# Tuning a nanobody against L-dopachrome isomerase

The target is L-dopachrome isomerase from a protostome animal, possibly just one domain of it: MPTLTINTNLPASSIPNDFLKTTANVVAASLGKPLSYVVVHISPGQLMSFGATDEPCAIANLYSIGCLSPKENKKHSAALFEHIEKVLGIKGNRMYINFIDLPATDVGYSGKTFAG

The starting binder is a 125-residue nanobody: DVQLVESGGGLVQPGGSLRLSCAASGRTLDEQVTGWFRQAPGKAREFVVAIFLSISLKDAVSLEGRFTISRDNAKNTVYLQINSLRPEDTAVYYCASQRGVNVDYFSDPSKYDYWGQGTLVTVSS

The predicted pose of the binder on its target:
């Protein structure tokens, strides 16, 4: 069930056509989870600042059931920051990624939770 | 399109090491899934290891950590370091790349679109 959400002040025209697909692959590979369960959502054109400036910036949340230990999050941060800077041009000092570990009881899918 | 050329194969003694190279032209490999496969005589093609960005993609069961993949983006080249070579590692080693990236299928040769010609590794008994 991994979900990555991104809000950015970049205009929609700056988002590559394949961004959702390429970014989903980064999430799946980094977490070691199936690509078919990954959701990527980007909201461009947002009113945002970082450090009180409106230069390109972003805020992201990575949700997962497990695979977000402190050691693993260092790996995810490195992979996601490298990818996002390369494809969107957002510098690593102008973005935060929050890592949000969810219990299986707290995630719904197909009318049930992942806790059974 | 991408063209892949493997090199670095040869005859080695058991317990030795080799570093295979996969040089790409036509397209950069840095955002592609690039994999190494091998095929021994009379055997099916076998997945070895793959790489996507800085992430090594490995099957959980095989190869005991003797195979390490890395990438040099400046040279558009992917490497396979093979350590503690055994006679059963004798095979033609192939480099392959996915055009449409799908990391779920990193170990499935049918999901790779571009293939090199192969480089032969022979481990003497």
């Amino acid at each position: 069930m991994p979900t990555l959400t991104i809000n950015t002040n970049l205009p929609a025209s700056s988002i590559p056509n394949d961004f959702l697909k390429t970014t989903a692959n980064v999430v799946a590979a980094s977490l070691g989870k199936p690509l078919s369960y990954v959701v990527v959502h980007i909201s461009p054109g947002q009113l945002m600042s970082f450090g009180a400036t409106d230069e390109p910036c972003a805020i992201a949340n990575l949700y997962s059931i497990g695979c977000l230990s402190p050691k693993e999050n260092k790996k995810h941060s490195a992979a996601l920051f490298e990818h996002i800077e390369k494809v969107l041009g957002i510098k690593g000092n102008r973005m935060y990624i929050n890592f949000i570990d969810l219990p299986a009881t707290d995630v719904g899918y197909s009318g049930k939770t992942f806790a059974g | 399109d991408v063209q892949l050329v493997e090199s670095g194969g040869g005859l080695v003694q058991p317990g030795g090491s080799l570093r295979l190279s996969c040089a790409a032209s036509g397209r950069t490999l840095d955002e592609q899934v690039t994999g190494w496969f091998r095929q021994a005589p009379g055997k099916a093609r076998e997945f070895v290891v793959a790489i996507f960005l800085s992430i090594s993609l490995k099957d959980a069961v095989s190869l005991e950590g003797r195979f390490t993949i890395s990438r040099d983006n400046a040279k558009n080249t992917v490497y396979l370091q093979i350590n503690s070579l055994r006679p059963e590692d004798t095979a033609v080693y192939y480099c392959a790349s996915q055009r449409g990236v799908n990391v779920d299928y990193f170990s499935d040769p049918s999901k790779y679109d571009y293939w090199g010609q192969g480089t032969l590794v022979t481990v003497s008994s």

The target site spans a helical stretch from Lys21 to Ser30, nearby Pro34 and Leu35, and another helical stretch from Ala79 to Val87. The nanobody reaches it with its three binding loops, CDR1, CDR2 and CDR3. Numbering is sequential along each chain and follows no antibody scheme.

All structures and changes in binding here come from computation, not experiment. Each variant is built on and compared with the best design so far, called the reference.

## The rim: target Glu82, Lys86 and Leu35

Binder Ser54, in CDR2, only grazes target Glu82. What does Ser54Ala do?

Result: The variant is predicted to bind more weakly, and its position on the target becomes uncertain. Alanine lacks serine's hydroxyl, so a polar group near the acidic Glu82 may matter more than the faint contact suggests.

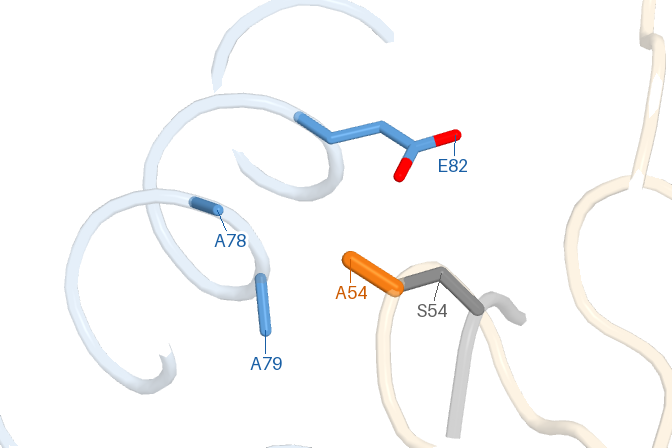
Ser54Ala near target Ala79 and Glu82, with the old side chain in gray, the new one in orange and target residues in blue. Each close-up shows one of several predicted models, with close polar atoms joined by dashes; a bond that most other predictions lack is treated as absent in the text.

In CDR1, binder Asp30 forms a salt bridge with target Lys86. How does Asp30Tyr compare?

Result: Predicted affinity is lower, with no reliable placement of the binder. A neutral ring cannot pair with lysine's positive charge as a carboxylate does, which probably explains the loss.

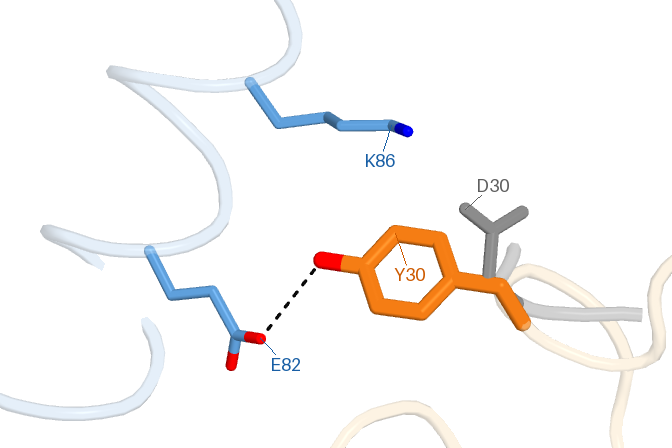
Asp30Tyr beside target Glu82 and Lys86.

Binder Asp104, in CDR3, rests against target Pro34 and Leu35 and hydrogen-bonds to the Leu35 backbone. What happens with Asp104Asn, similar in size but uncharged?

Result: This is a poorer predicted binder, and its docking is unresolved. Asparagine swaps an accepting oxygen for a donating amide group, which may suit the target backbone less well.

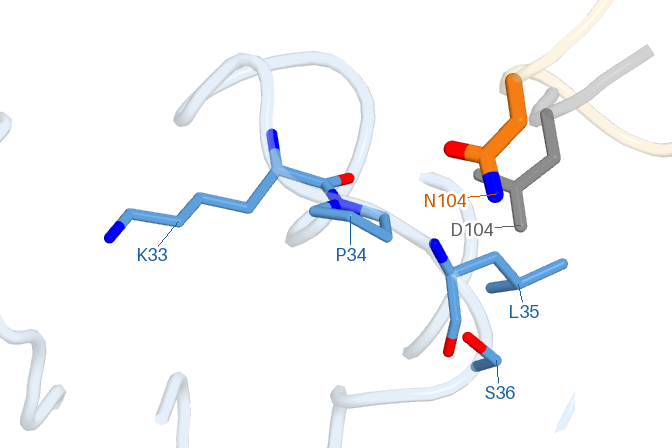
Asp104Asn beside target Lys33, Pro34, Leu35 and Ser36.

What about Asp104Ser, which offers that same Leu35 backbone a short side chain with a hydroxyl?

Result: Predicted affinity is about the same, and the reference stays. Serine keeps the hydrogen bond but gives up the packing on target Pro34 and Leu35. Elsewhere, binder Glu31 trades packing for a salt bridge with target Lys86, binder Val103 gains target Ala28, and binder Leu53 leaves target Val26. A negative charge seems dispensable at position 104.

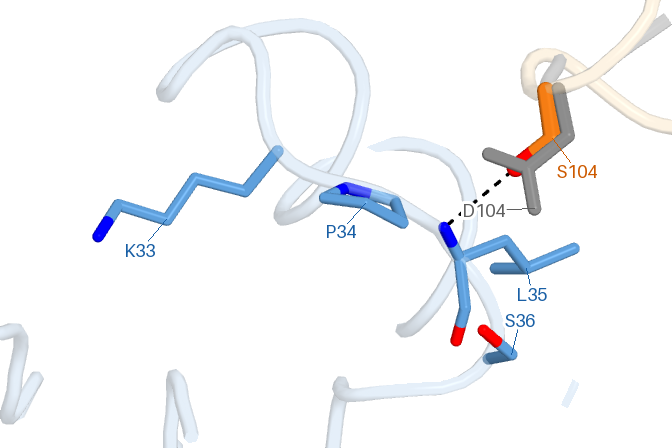
Asp104Ser beside target Pro34 and Leu35.

## CDR2 and the target helix around Val26

Binder Leu57 makes only glancing contact with target Ala29. Does its isomer, in Leu57Ile, behave differently?

Result: The variant is predicted to bind more weakly and has no dependable pose. So light a contact does not explain this, though isoleucine's branch next to the backbone might disturb the loop.

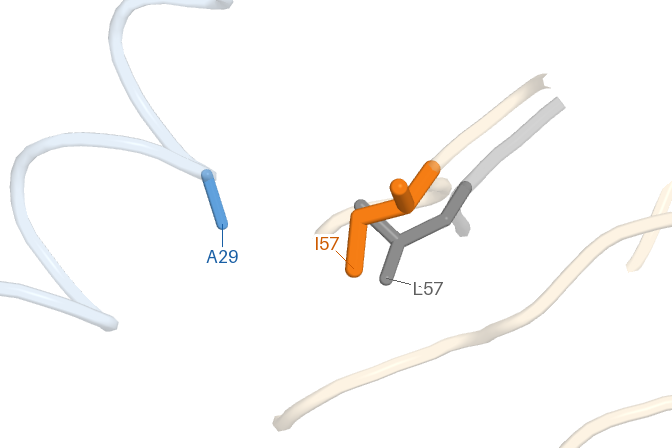
Leu57Ile near target Ala29.

The ring of binder Phe52 lies against target Asn25 and Val26. What follows from Phe52Gly, which removes the side chain?

Result: Predicted affinity falls, and the binder can no longer be placed with confidence. Glycine probably leaves a gap against the helix and makes CDR2 more flexible.

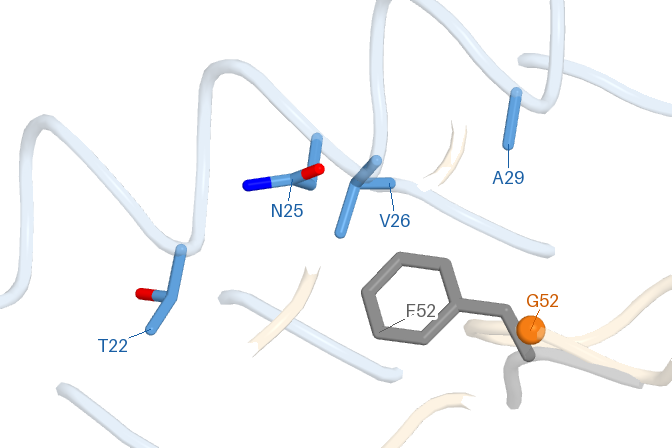
Phe52Gly, laid onto the earlier design's pose, with target Asn25, Val26 and Ala29.

And what does Phe52Tyr do, adding a hydroxyl to the ring that covers target Asn25 and Val26?

Result: It is predicted to bind more tightly and becomes the reference. Tyrosine keeps the same packing, while binder Glu31 gains a salt bridge with target Lys86 and binder Leu53 loses contact with target Val26. The hydroxyl may suit this partly polar surface, though it shows no hydrogen bond to the target at this stage.

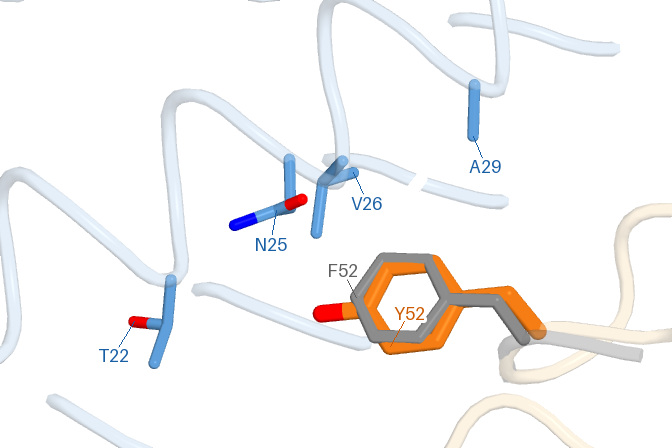
Phe52Tyr against target Thr22, Asn25, Val26 and Ala29.

## The flanks of the binding loops

With Tyr52 in place, binder Asp104 still touches target Pro34 and Leu35 and bonds to the latter's backbone. How does Asp104Thr fare?

Result: It is a much poorer predicted binder, without a trustworthy pose. Threonine has a hydroxyl, as serine does, but its extra methyl may be hard to accommodate in this version of CDR3.

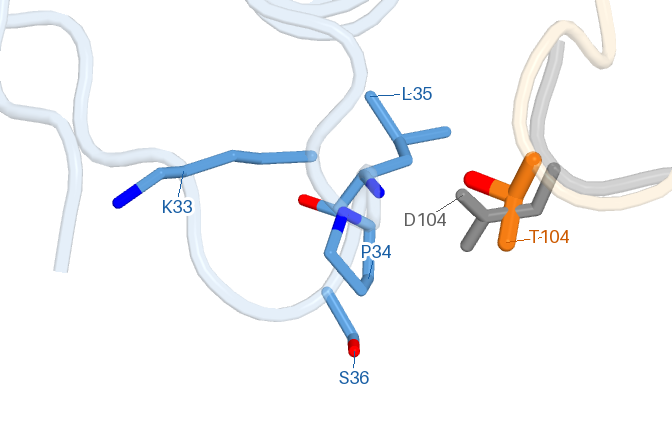
Asp104Thr, laid onto the earlier design's pose, beside target Pro34 and Leu35.

Binder Asp30 remains paired with target Lys86. What is the effect of Asp30His?

Result: Predicted affinity is far lower, and the arrangement of the complex is uncertain. Histidine is polar but normally neutral or positive, so, like tyrosine, it probably cannot stand in for the acid.

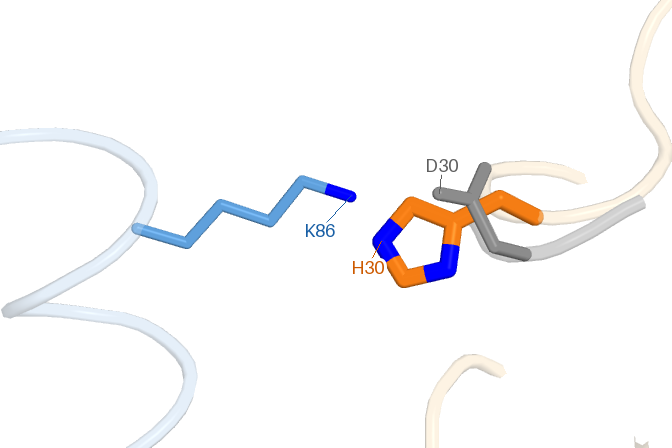
Asp30His beside target Lys86.

Binder Ser54 skims target Glu82, and binder Val101, in CDR3, leans on target Asn25. What do the paired replacements Ser54Asp/Val101Ile do?

Result: The variant is predicted to bind much more weakly, with no clear docking. Aspartate could repel target Glu82, and isoleucine could crowd target Asn25. Neither is tested alone, so the loss cannot be assigned to one.

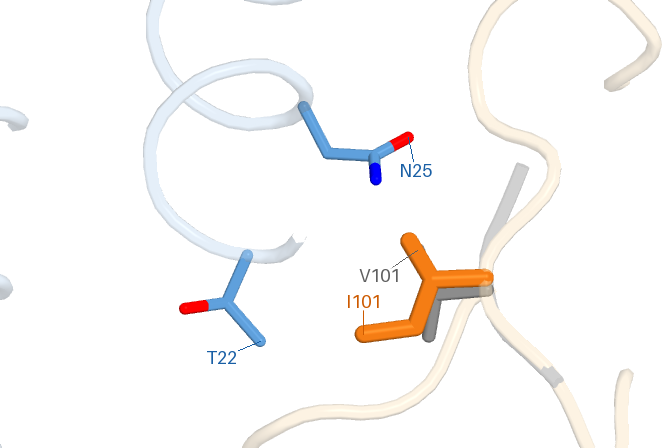
Val101Ile, laid onto the earlier design's pose, near target Thr22 and Asn25.

In the Tyr52 reference, binder Leu57 sits more firmly against target Ala29. How does Leu57Ile do in this setting?

Result: Predicted affinity drops sharply, and again no pose is reliable. The two side chains are equally large and similarly hydrophobic, so shape is the likely issue.

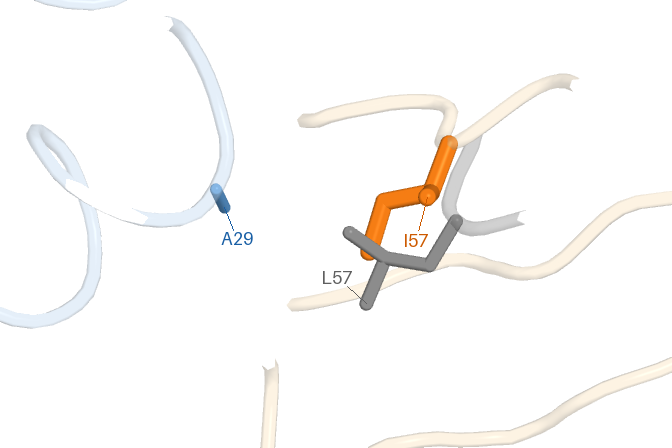
Leu57Ile beside target Ala29.

## Around target Thr22 and His83

Binder Glu31, in CDR1, lies along target Lys86 and forms a salt bridge with it. What comes of Glu31Tyr?

Result: This is a far better predicted binder, and it becomes the reference. Tyr31 nestles against target Thr22, His83 and Val87 and hydrogen-bonds to His83, which binder Leu53 now touches too. A ring spanning both helical stretches seems worth more than the lost salt bridge, perhaps because binder Asp30 still pairs with target Lys86.

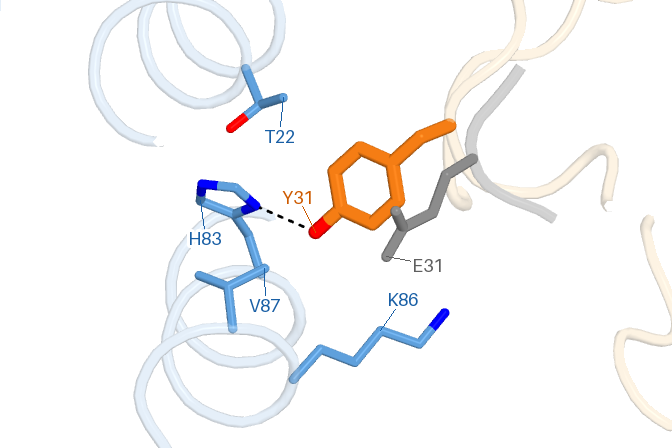
Glu31Tyr among target Thr22, His83, Lys86 and Val87.

The reference now carries Tyr31 and Tyr52, and binder Asp104 keeps its contacts with target Pro34 and Leu35. What does Asp104Thr do here?

Result: It is again predicted to bind much more weakly, and its placement is doubtful. The change in CDR1 does not appear to make this CDR3 any more tolerant of threonine.

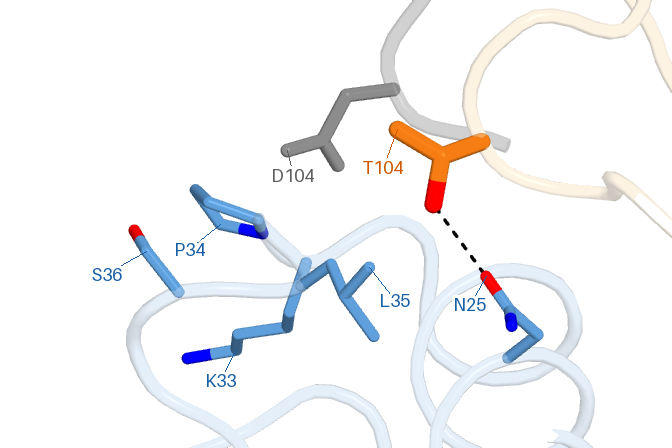
Asp104Thr near target Asn25, Pro34 and Leu35.

Binder Tyr52 covers target Asn25 and Val26. What happens with the smaller, hydrophobic side chain of Tyr52Val?

Result: Predicted affinity is much lower, and no convincing complex emerges. Taken with glycine and phenylalanine, this suggests that the position needs the reach and flat face of an aromatic ring.

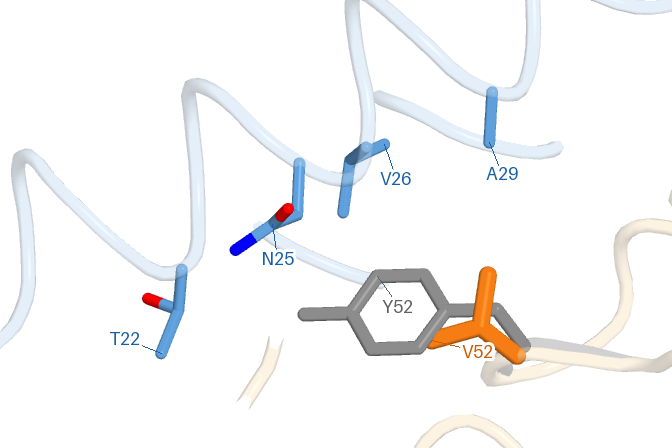
Tyr52Val by target Thr22, Asn25, Val26 and Ala29.

Next door, binder Leu53 presses on target His83. How does a ring fare there, in Leu53Tyr?

Result: The variant is a far poorer predicted binder with an unsettled pose. Binder Tyr31 already lies against target His83, so there may be too little room for another ring.

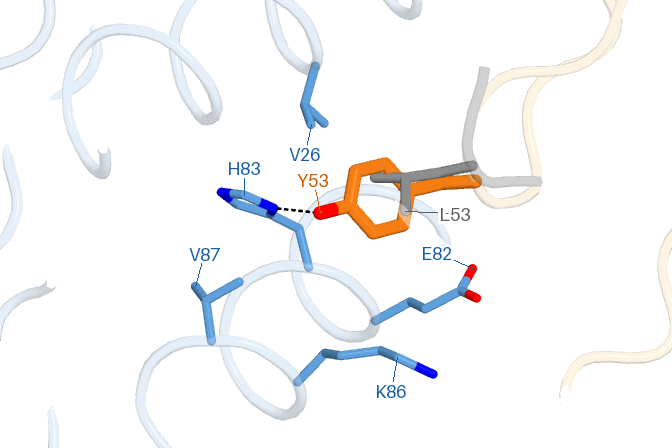
Leu53Tyr near target Val26, Glu82, His83 and Lys86.

Binder Asp30 still makes its salt bridge to target Lys86. What does Asp30Phe do alongside Tyr31?

Result: Predicted affinity falls steeply. Phe30 does lie against target Glu82 and Lys86, but the salt bridge is gone. Binder Tyr31 also loses target Thr22, binder Leu53 loses target His83, and binder Ile55 loses target Val26. As with the other rings at position 30, bulk seems a poor substitute for charge, and here it may shift the neighbouring contacts.

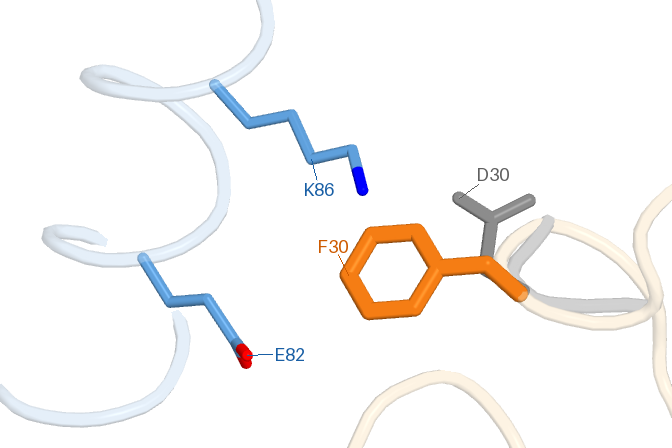
Asp30Phe against target Glu82 and Lys86.

## The target surface from Lys21 to Leu35

Binder Ile55 fits among target Val26, Ala29, Ser30 and Ala79, while binder Leu57 touches target Ala29. What is the effect of Ile55Met/Leu57Met?

Result: The pair is predicted to bind far more weakly and cannot be positioned reliably. Long, flexible methionines may fit this patch of small side chains less snugly than branched residues do, though either replacement could be responsible.

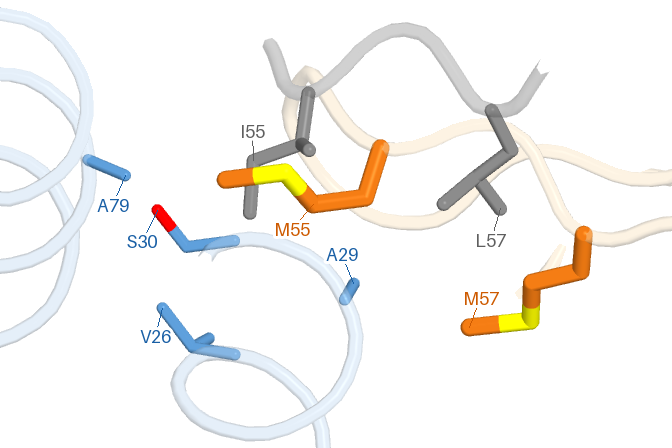
Ile55Met/Leu57Met near target Val26, Ala29, Ser30 and Ala79.

In CDR3, binder Gly100 has no lasting contact with the target, while binder Asp104 meets target Pro34 and Leu35. How does Gly100Glu/Asp104Thr compare?

Result: This variant is predicted to bind more tightly and becomes the reference. Thr104 keeps the contact with target Pro34 and the hydrogen bond to the Leu35 backbone, while binder Asn102 takes over the packing on Leu35. Glu100 just brushes target Lys21, and binder Tyr31 exchanges target Val87 for Lys86.

Asp104Thr alone gave a large predicted loss on the same reference, so Glu100 makes the difference when threonine is present. Its faint contact hardly explains this, although it may reshape CDR3 or restore negative charge near target Lys21. Gly100Glu is never tested alone, so whether threonine adds anything is unknown.

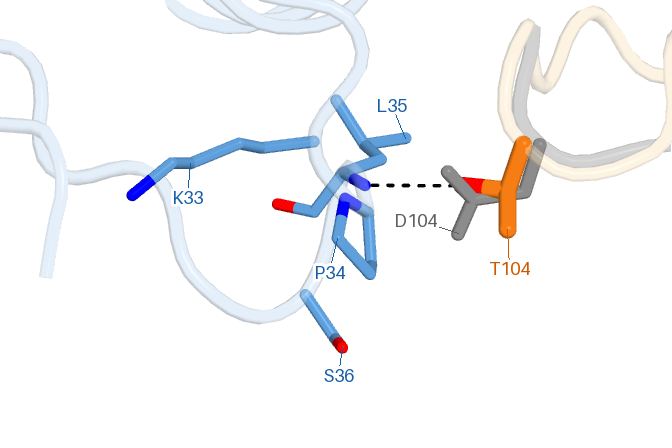
Asp104Thr beside target Lys33, Pro34, Leu35 and Ser36.

## The resulting interface

The best design overall carries Glu31Tyr/Phe52Tyr/Gly100Glu/Asp104Thr: DVQLVESGGGLVQPGGSLRLSCAASGRTLDYQVTGWFRQAPGKAREFVVAIYLSISLKDAVSLEGRFTISRDNAKNTVYLQINSLRPEDTAVYYCASQREVNVTYFSDPSKYDYWGQGTLVTVSS

It is predicted to bind far more tightly than the starting nanobody, and its modelled interface is confident. In this model, binder Tyr52 also hydrogen-bonds to the backbone of target Thr22, and binder Ser54 to target Glu82. These bonds may help explain why both hydroxyls are favored.

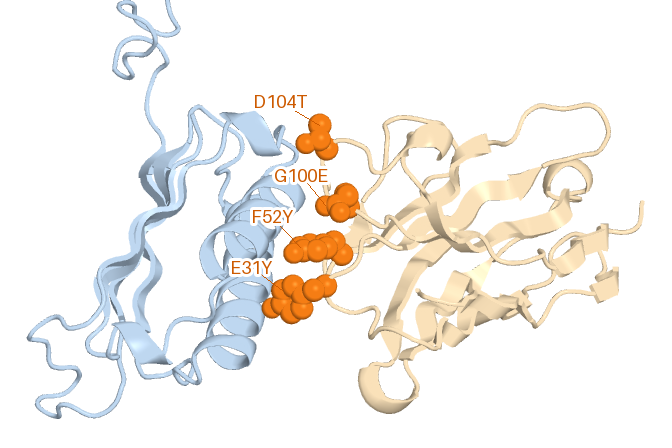
The whole final complex, with the target in pale blue, the binder in pale orange and the side chains that differ from the start as orange spheres.

## What this target wants

The predictions favor two aromatic anchors on the binder: Tyr31 against target Thr22 and His83, and Tyr52 over target Asn25 and Val26. Beside them, they favor the acid Asp30 facing target Lys86, and the small, polar Ser54 facing target Glu82. Branched hydrophobic residues complete the CDR2 surface, with Leu53 on target His83, and Ile55 and Leu57 around target Ala29.

In CDR3, binder Val103, which is never varied, lies on target Asn25, Ala28 and Ala29 and bonds to Asn25 through its own backbone. Position 104 appears to need a short side chain that can hydrogen-bond to the target's Leu35 backbone. Aspartate and serine do about equally well where compared, while threonine is favored only together with Glu100.

The predictions argue against rings at binder position 30, tyrosine at 53, small side chains at 52, alanine at 54, isoleucine at 57 and asparagine at 104. They also disfavor the pairs Ser54Asp/Val101Ile and Ile55Met/Leu57Met.